A surface crowded with glutamates poses a chemical problem: any carboxylate that a binder covers loses water and needs a new partner. The site considered here, on the bacterial addiction module antitoxin RelB, mixed such groups with hydrophobic side chains along a strand and neighbouring helices.

Target sequence: MEKIVSNIEYLESVVEGDLPGISHTEQINIRNAIEKKLQTNPIEFGKPLQYSLKGCRRLRVGKYRVIYKIEGKTVLVIKIGHRDDVYE

Starting nanobody (VHH): QLQLVESGGGLVQAGGSLRLSCTASGRAAVMGWFRQGPGKEREFVARIGWSRGRTYYADSVKGRFTISRDNAKNTLYLQMNSLKSEDTAVYYCAAALRYGLGFPPKYASWGKGTRVTVSS

Predicted starting complex, target first:
Amino acid sequence: MEKIVSNIEYLESVVEGDLPGISHTEQINIRNAIEKKLQTNPIEFGKPLQYSLKGCRRLRVGKYRVIYKIEGKTVLVIKIGHRDDVYE
Amino acid sequence: QLQLVESGGGLVQAGGSLRLSCTASGRAAVMGWFRQGPGKEREFVARIGWSRGRTYYADSVKGRFTISRDNAKNTLYLQMNSLKSEDTAVYYCAAALRYGLGFPPKYASWGKGTRVTVSS
Repeated sequence: MEKIVSNIEYLESVVEGDLPGISHTEQINIRNAIEKKLQTNPIEFGKPLQYSLKGCRRLRVGKYRVIYKIEGKTVLVIKIGHRDDVYE
Repeated sequence: QLQLVESGGGLVQAGGSLRLSCTASGRAAVMGWFRQGPGKEREFVARIGWSRGRTYYADSVKGRFTISRDNAKNTLYLQMNSLKSEDTAVYYCAAALRYGLGFPPKYASWGKGTRVTVSS
């Protein structure tokens, strides 16, 4: 089985909008999960989404959700938020 | 690739003011200014984000320079006040659409620069 190595990129709204509202400890947990799971296997670890988020995938990290797209070898993170805020 | 075109450079006396502009061919998430003085490496001057307009400045220009952007016109500005001879440089506009791992802006587009000369 070939190893997938994805580049991780973030929208500005994630870095400047979503992350400042999340505690430092949880930001570390989220970053580690992205690196461990999405950098190597973004298809297996994430769940496809529907409706307004069709074409995106979701990774769970505790109470938080990471919404992302796969663009070739790049994983683009488009939203990070609390589970209650992300599903709509 | 975004095209970036700087303008507003010129000769100005120390203590004077100058306003630089940079027009982008499309929307950029982060825009910034860098400069390269004679015999020096290119250095960061200032940057501004899209969503919240958060600004960051090099220590050497804080309180003297103000970065701003007009998102409707895809235009970036640098208001430079209290100019010093040390501010003499070619000023470059740069743009990033995304951040990389560890959250630095990935500056992928650069202008050709506009020259600023501060005479004593």

All structures were modelled, and every verdict on binding was a prediction drawn from the modelled interface, not a measurement. Numbering is sequential along each chain rather than by an antibody scheme, and residues belong to the nanobody unless assigned to the target. At each step a script edited the template, meaning the best design so far.

Initially, Trp50 and Ser51 hydrogen-bonded to target Glu12, while Arg52 and Arg54 engaged target Glu16. Arg98, Tyr99, Leu101 and Lys106 lay along the target strand from Ile8 to Tyr10.

The first step put threonine in place of Gly49 and tryptophan in place of Tyr99, and predicted affinity was far lower. Tyr99 had paired its backbone with target Tyr10 and hydrogen-bonded to target Glu16, whereas Gly49 had only grazed target Glu12. The variant could not be placed reliably, so crowding by the larger side chains remained a conjecture.

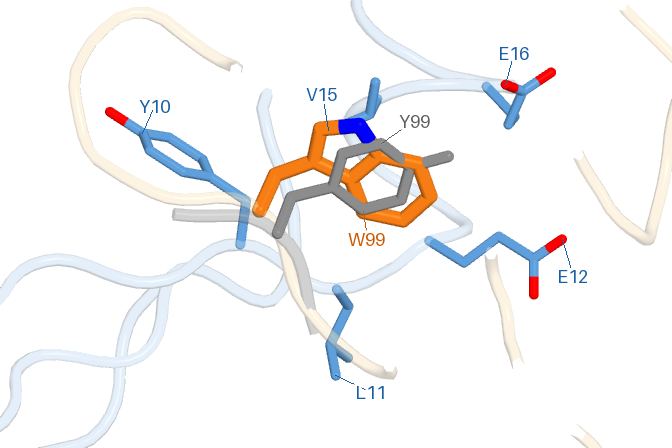
Tryptophan (orange) in place of Tyr99 (gray), with target Tyr10, Glu12, Val15 and Glu16 (blue). Each close-up shows one of several predicted models, with close polar atoms joined by dashes; the text counts only contacts that most of the models share.

With isoleucine in place of Leu101 and tyrosine in place of Phe103, the design came out ahead in the prediction and became the template. Residue 101 still rested against target Ile8 and Glu35, and ring 103 against target Tyr10, Val15 and Leu19. These unchanged contacts did not explain the gain.

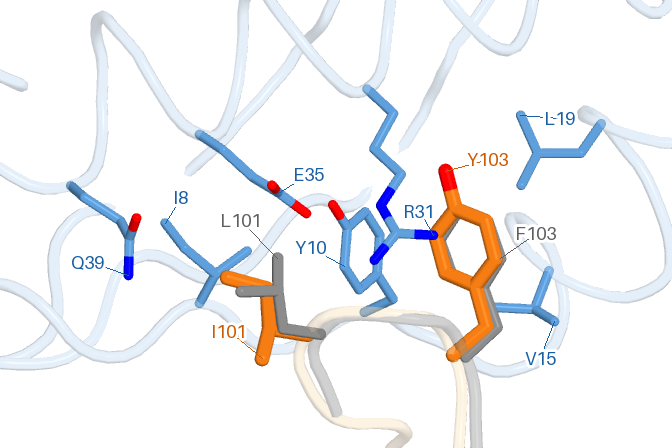
Isoleucine in place of Leu101 and tyrosine in place of Phe103, with target Ile8, Tyr10, Val15, Leu19 and Glu35.

Histidine in place of Ala29 and asparagine in place of Arg52 gave a far poorer predicted binder. Ala29 had sat against target Glu12, and Arg52 had hydrogen-bonded to the backbone of target Glu16. No dependable complex emerged; histidine may have been too bulky, or asparagine too short.

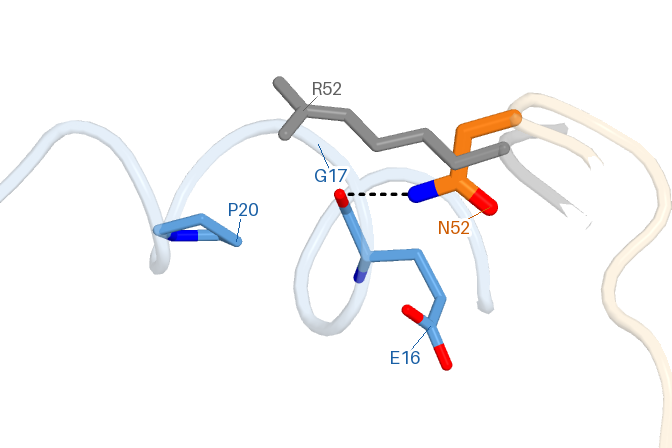
Asparagine in place of Arg52, with target Glu16, Gly17 and Pro20.

Next came histidine in place of both Tyr56 and Ile101, with aspartate in place of Gly102; predicted affinity was higher, and all three were kept. His56 hydrogen-bonded to target Glu16, which the tyrosine had scarcely reached. His101 preserved the isoleucine's packing while adding a backbone pairing with target Ile8 and a hydrogen bond to target Tyr10. Asp102 formed a salt bridge with target Arg31, where glycine had made little contact. Any of these polar links could have contributed.

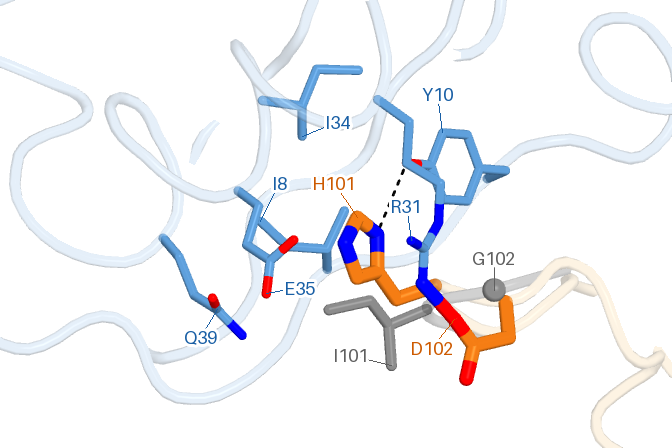
Histidine in place of Ile101 and aspartate in place of Gly102, with target Ile8, Tyr10, Arg31 and Glu35.

Methionine in place of Arg98 and glycine in place of Tyr99 left the design far behind in the prediction, with no trustworthy binding geometry. Arg98 had formed salt bridges with target Glu9 and Glu71, which neutral methionine cannot do. Glycine removed a ring that had covered target Glu12, Val15 and Glu16. Either loss might have sufficed.

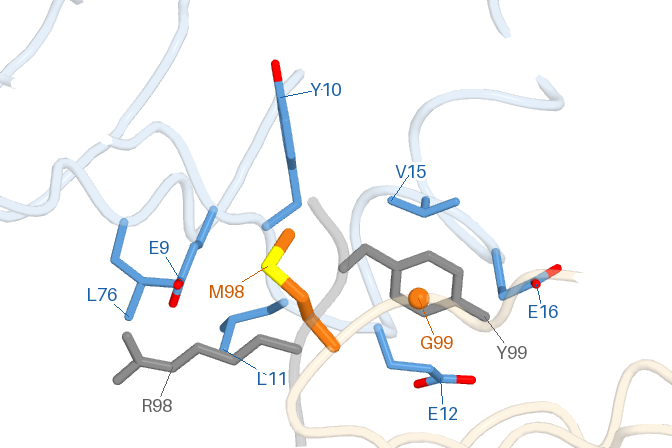
Methionine in place of Arg98 and glycine in place of Tyr99, overlaid on the template's pose, with target Glu9, Tyr10, Glu12 and Leu76.

Leucine in place of His101, glycine in place of Asp102 and phenylalanine in place of Tyr103 made a poorer predicted binder. Packing and the backbone pairing with target Ile8 survived, but residue 101 lost its hydrogen bond to target Tyr10, and the salt bridge to target Arg31 disappeared. The phenylalanine's new contact with that arginine apparently did not compensate.

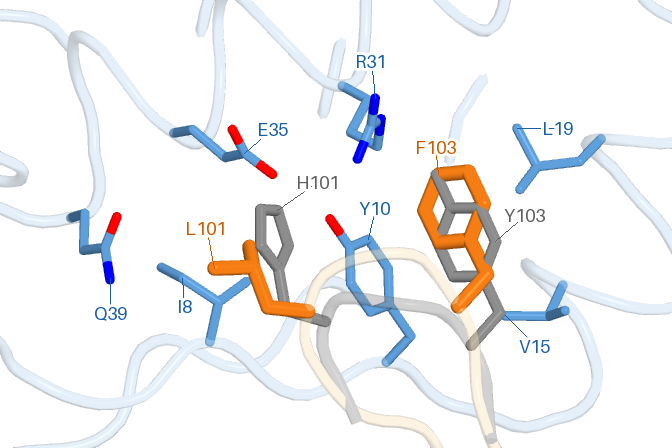
Leucine in place of His101 and phenylalanine in place of Tyr103, with target Ile8, Tyr10, Leu19 and Arg31.

Glycine in place of both Val30 and Asp102 raised predicted affinity, and this design became the template. Residue 30 largely withdrew from target Glu12, the salt bridge to target Arg31 was lost, and His56 and Tyr99 stopped hydrogen-bonding to target Glu16. In exchange, Ser51 and Arg52 settled against that glutamate, and Arg52 against target Pro20. Removing the valine may have let the neighbouring loop sit closer, although neither edit was tested alone.

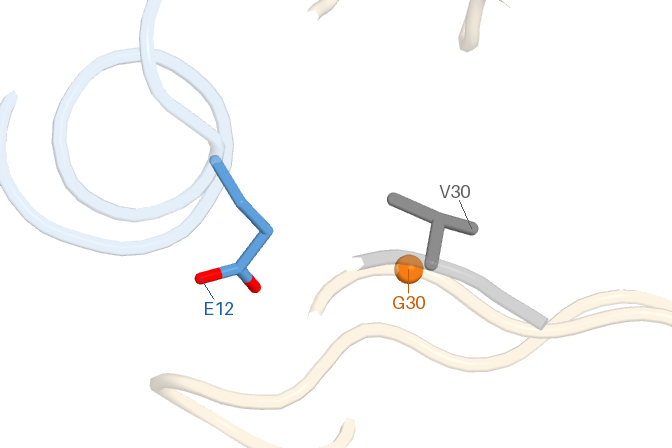
Glycine in place of Val30, with target Glu12.

A step with tyrosine in place of Arg98 and tryptophan in place of Gly102 came out far behind in the prediction. The model found no convincing placement. Tyrosine lacked the charge that had paired with target Glu9 and Glu71, and tryptophan may not have fitted where glycine had skimmed target Arg31.

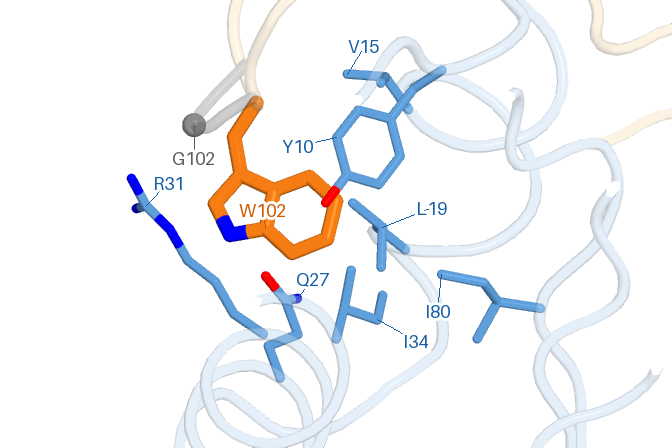
Tryptophan in place of Gly102, with target Tyr10, Leu19, Arg31 and Ile34.

With leucine in place of Tyr99 and proline in place of His101, predicted affinity was much lower and the binding mode uncertain. Both original residues had paired their backbones with the target strand, and His101 had also hydrogen-bonded to target Tyr10 and Glu35. Proline has neither a backbone NH nor a polar side chain, a plausible liability alongside the loss of the tyrosine ring.

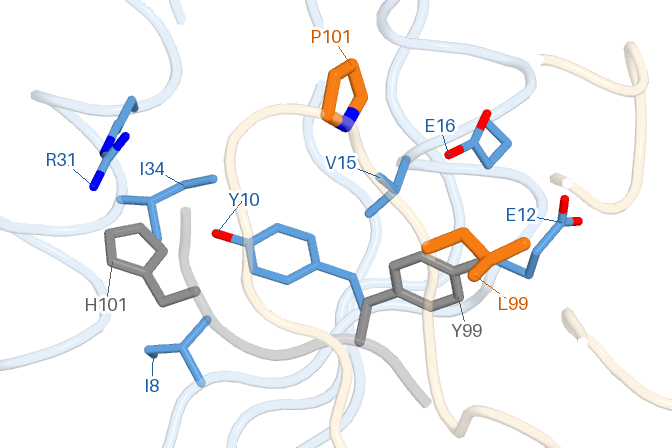
Leucine in place of Tyr99 and proline in place of His101, overlaid on the template's pose, with target Ile8, Tyr10, Glu12 and Val15.

Asparagine in place of Gly49, lysine in place of Arg98 and phenylalanine in place of Tyr103 produced a much poorer predicted binder that could not be positioned with confidence. Lysine kept the charge but perhaps could not span target Glu9 and Glu71 as arginine's broad guanidinium had. Added bulk near target Glu12 and Glu16, or the missing hydroxyl at 103, could also have been responsible.

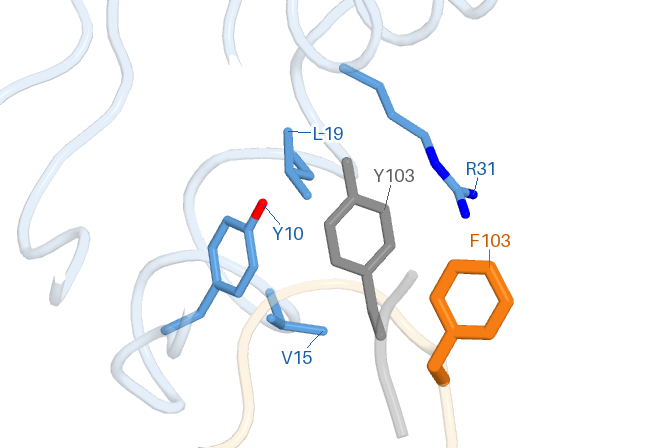
Phenylalanine in place of Tyr103, overlaid on the template's pose, with target Tyr10, Val15, Leu19 and Arg31.

Serine in place of Trp50 and phenylalanine in place of Tyr99 lowered predicted affinity sharply. Phe99 retained the backbone pairing with target Tyr10 but no longer lay against target Glu16. Target Glu12 lost its hydrogen bonds from residues 50 and 51 and its contact with Ala29. Trp50 had bonded through its backbone, so its side chain may have served to hold that loop in shape.

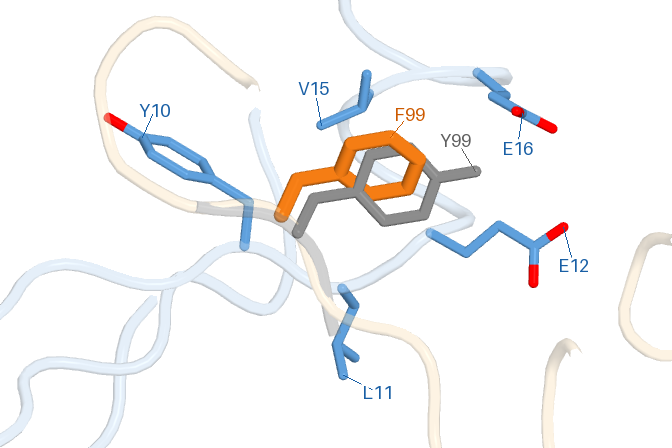
Phenylalanine in place of Tyr99, with target Tyr10, Glu12, Val15 and Glu16.

Threonine in place of Ser51 and methionine in place of Arg54 came out about level in the prediction, and the template was retained. Threonine, which also carries a hydroxyl, kept both hydrogen bonds to target Glu12, while its packing shifted from target Glu16 to Gly17. Methionine gave up the salt bridge to target Glu16 and the contact with target Pro20, suggesting that these were worth little or were offset.

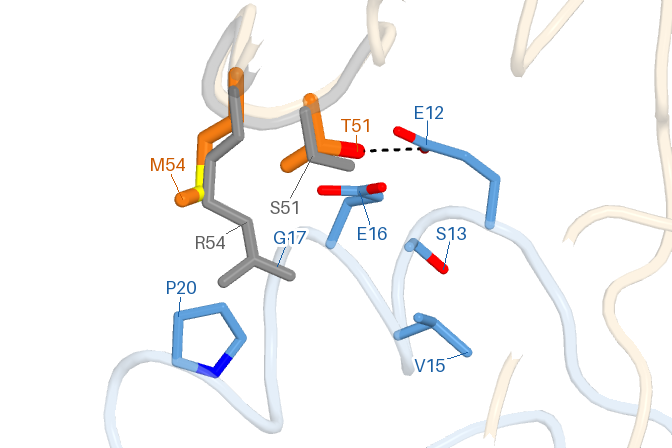
Threonine in place of Ser51 and methionine in place of Arg54, with target Glu12, Glu16, Gly17 and Pro20.

Tyrosine in place of His56, leucine in place of His101 and phenylalanine in place of Tyr103 yielded a far poorer predicted binder. Leucine still touched target Ile8 and Glu35 but lost the backbone pairing and the hydrogen bonds to target Tyr10 and Glu35. Those losses may have outweighed new links from Tyr56 and Arg47 to target Glu16 and from Phe103 to target Arg31.

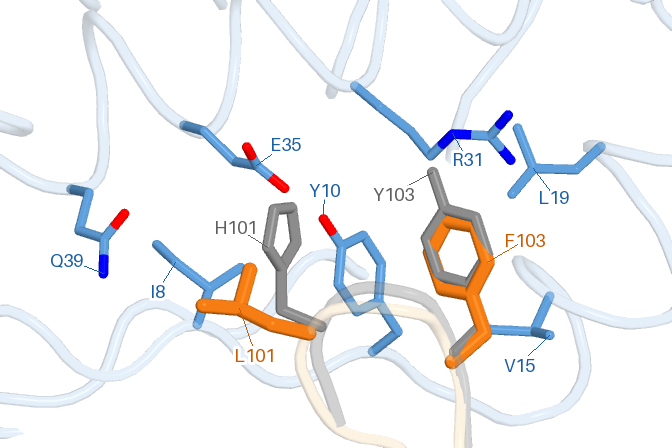
Leucine in place of His101 and phenylalanine in place of Tyr103, with target Ile8, Tyr10, Arg31 and Glu35.

Given lysine in place of Ser51 and tyrosine in place of Arg98, the design fell far behind in the prediction and had no reliable orientation. The edits removed the small hydroxyl side chain that had bonded to target Glu12 and the charge facing target Glu9 and Glu71, possibly weakening two anchors at once.

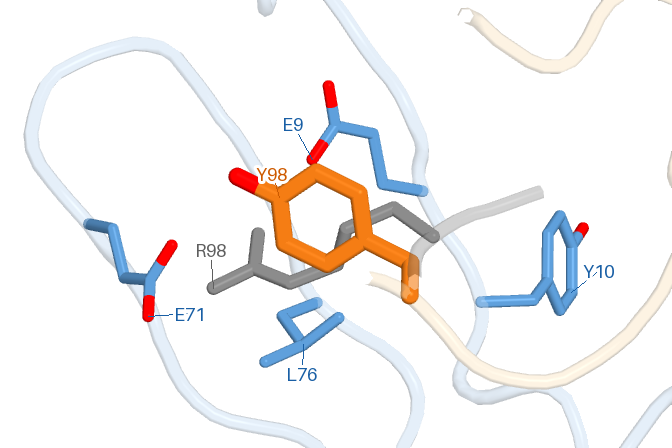
Tyrosine in place of Arg98, overlaid on the template's pose, with target Glu9, Tyr10, Glu71 and Leu76.

Another step combined leucine in place of Tyr99, glycine in place of His101 and glutamate in place of Lys106, and predicted affinity was far lower. No credible complex was obtained. Two rings that had lain against the target were gone, and the lysine's salt bridge with target Glu9 was presumably exchanged for repulsion.

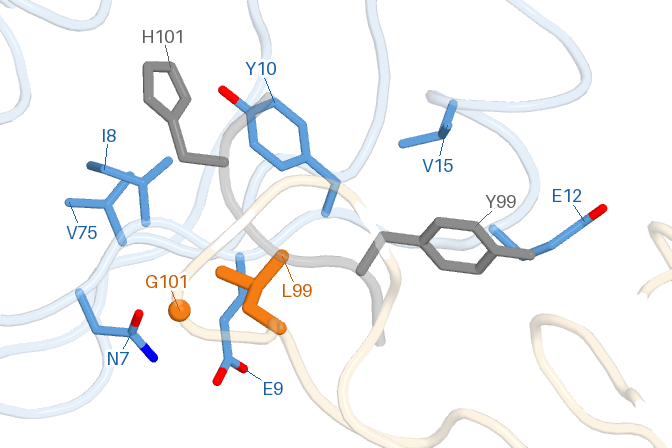
Leucine in place of Tyr99 and glycine in place of His101, overlaid on the template's pose, with target Ile8, Glu9, Tyr10 and Glu12.

Aspartate in place of Gly49 and valine in place of Leu97 made a much poorer predicted binder. Valine lost only the leucine's faint contacts with target Tyr10, Leu11 and Glu12, whereas aspartate brought a negative charge close to target Glu12 and Glu16. Repulsion may explain why Ser51 lost a hydrogen bond to target Glu12, Arg52 its bond to the backbone of target Gly17, and Arg54 its salt bridge.

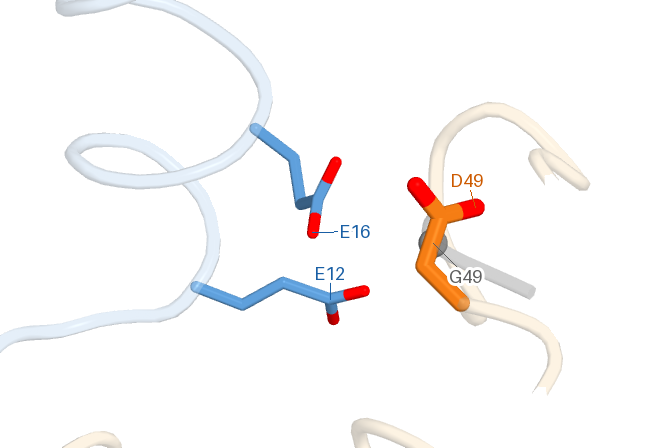
Aspartate in place of Gly49, with target Glu12 and Glu16.

The best design overall carried glycine in place of Val30, histidine in place of Tyr56 and Leu101, and tyrosine in place of Phe103, with position 102 back at glycine. It was a far better predicted binder than the starting nanobody, and its interface was modelled with confidence.

Final sequence: QLQLVESGGGLVQAGGSLRLSCTASGRAAGMGWFRQGPGKEREFVARIGWSRGRTHYADSVKGRFTISRDNAKNTLYLQMNSLKSEDTAVYYCAAALRYGHGYPPKYASWGKGTRVTVSS

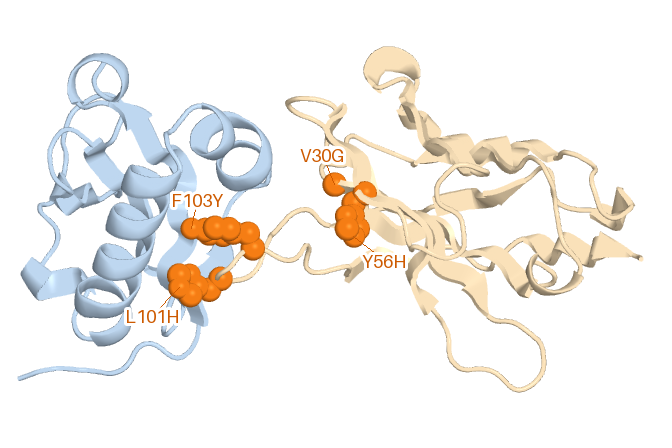
The whole final complex, with the target in pale blue, the nanobody in pale orange and side chains that differ from the start as orange spheres.

Along the target strand, the predictions favored residues that both packed and hydrogen-bonded: tyrosine at 99 and histidine at 101, with their backbones paired to target Tyr10 and Ile8. Around them, the favored designs kept arginine at 98 facing target Glu9 and Glu71, lysine at 106 beside target Glu9, and an aromatic ring at 103, tyrosine in the best case, over target Tyr10, Val15 and Leu19. Target Glu12 was held by Trp50 and a small hydroxyl residue at 51, with small residues at 29, 30 and 49, while Arg52 reached the nearby target backbone. Salt bridges from positions 54 and 102 appeared dispensable.

Because edits always came in groups, these preferences remain inferences. The predictions disfavored designs that put a side chain at 49, where an acid faced two target glutamates, as well as those that replaced Arg98 or Tyr99, stripped the polar ring from 101, or reversed the charge at 106.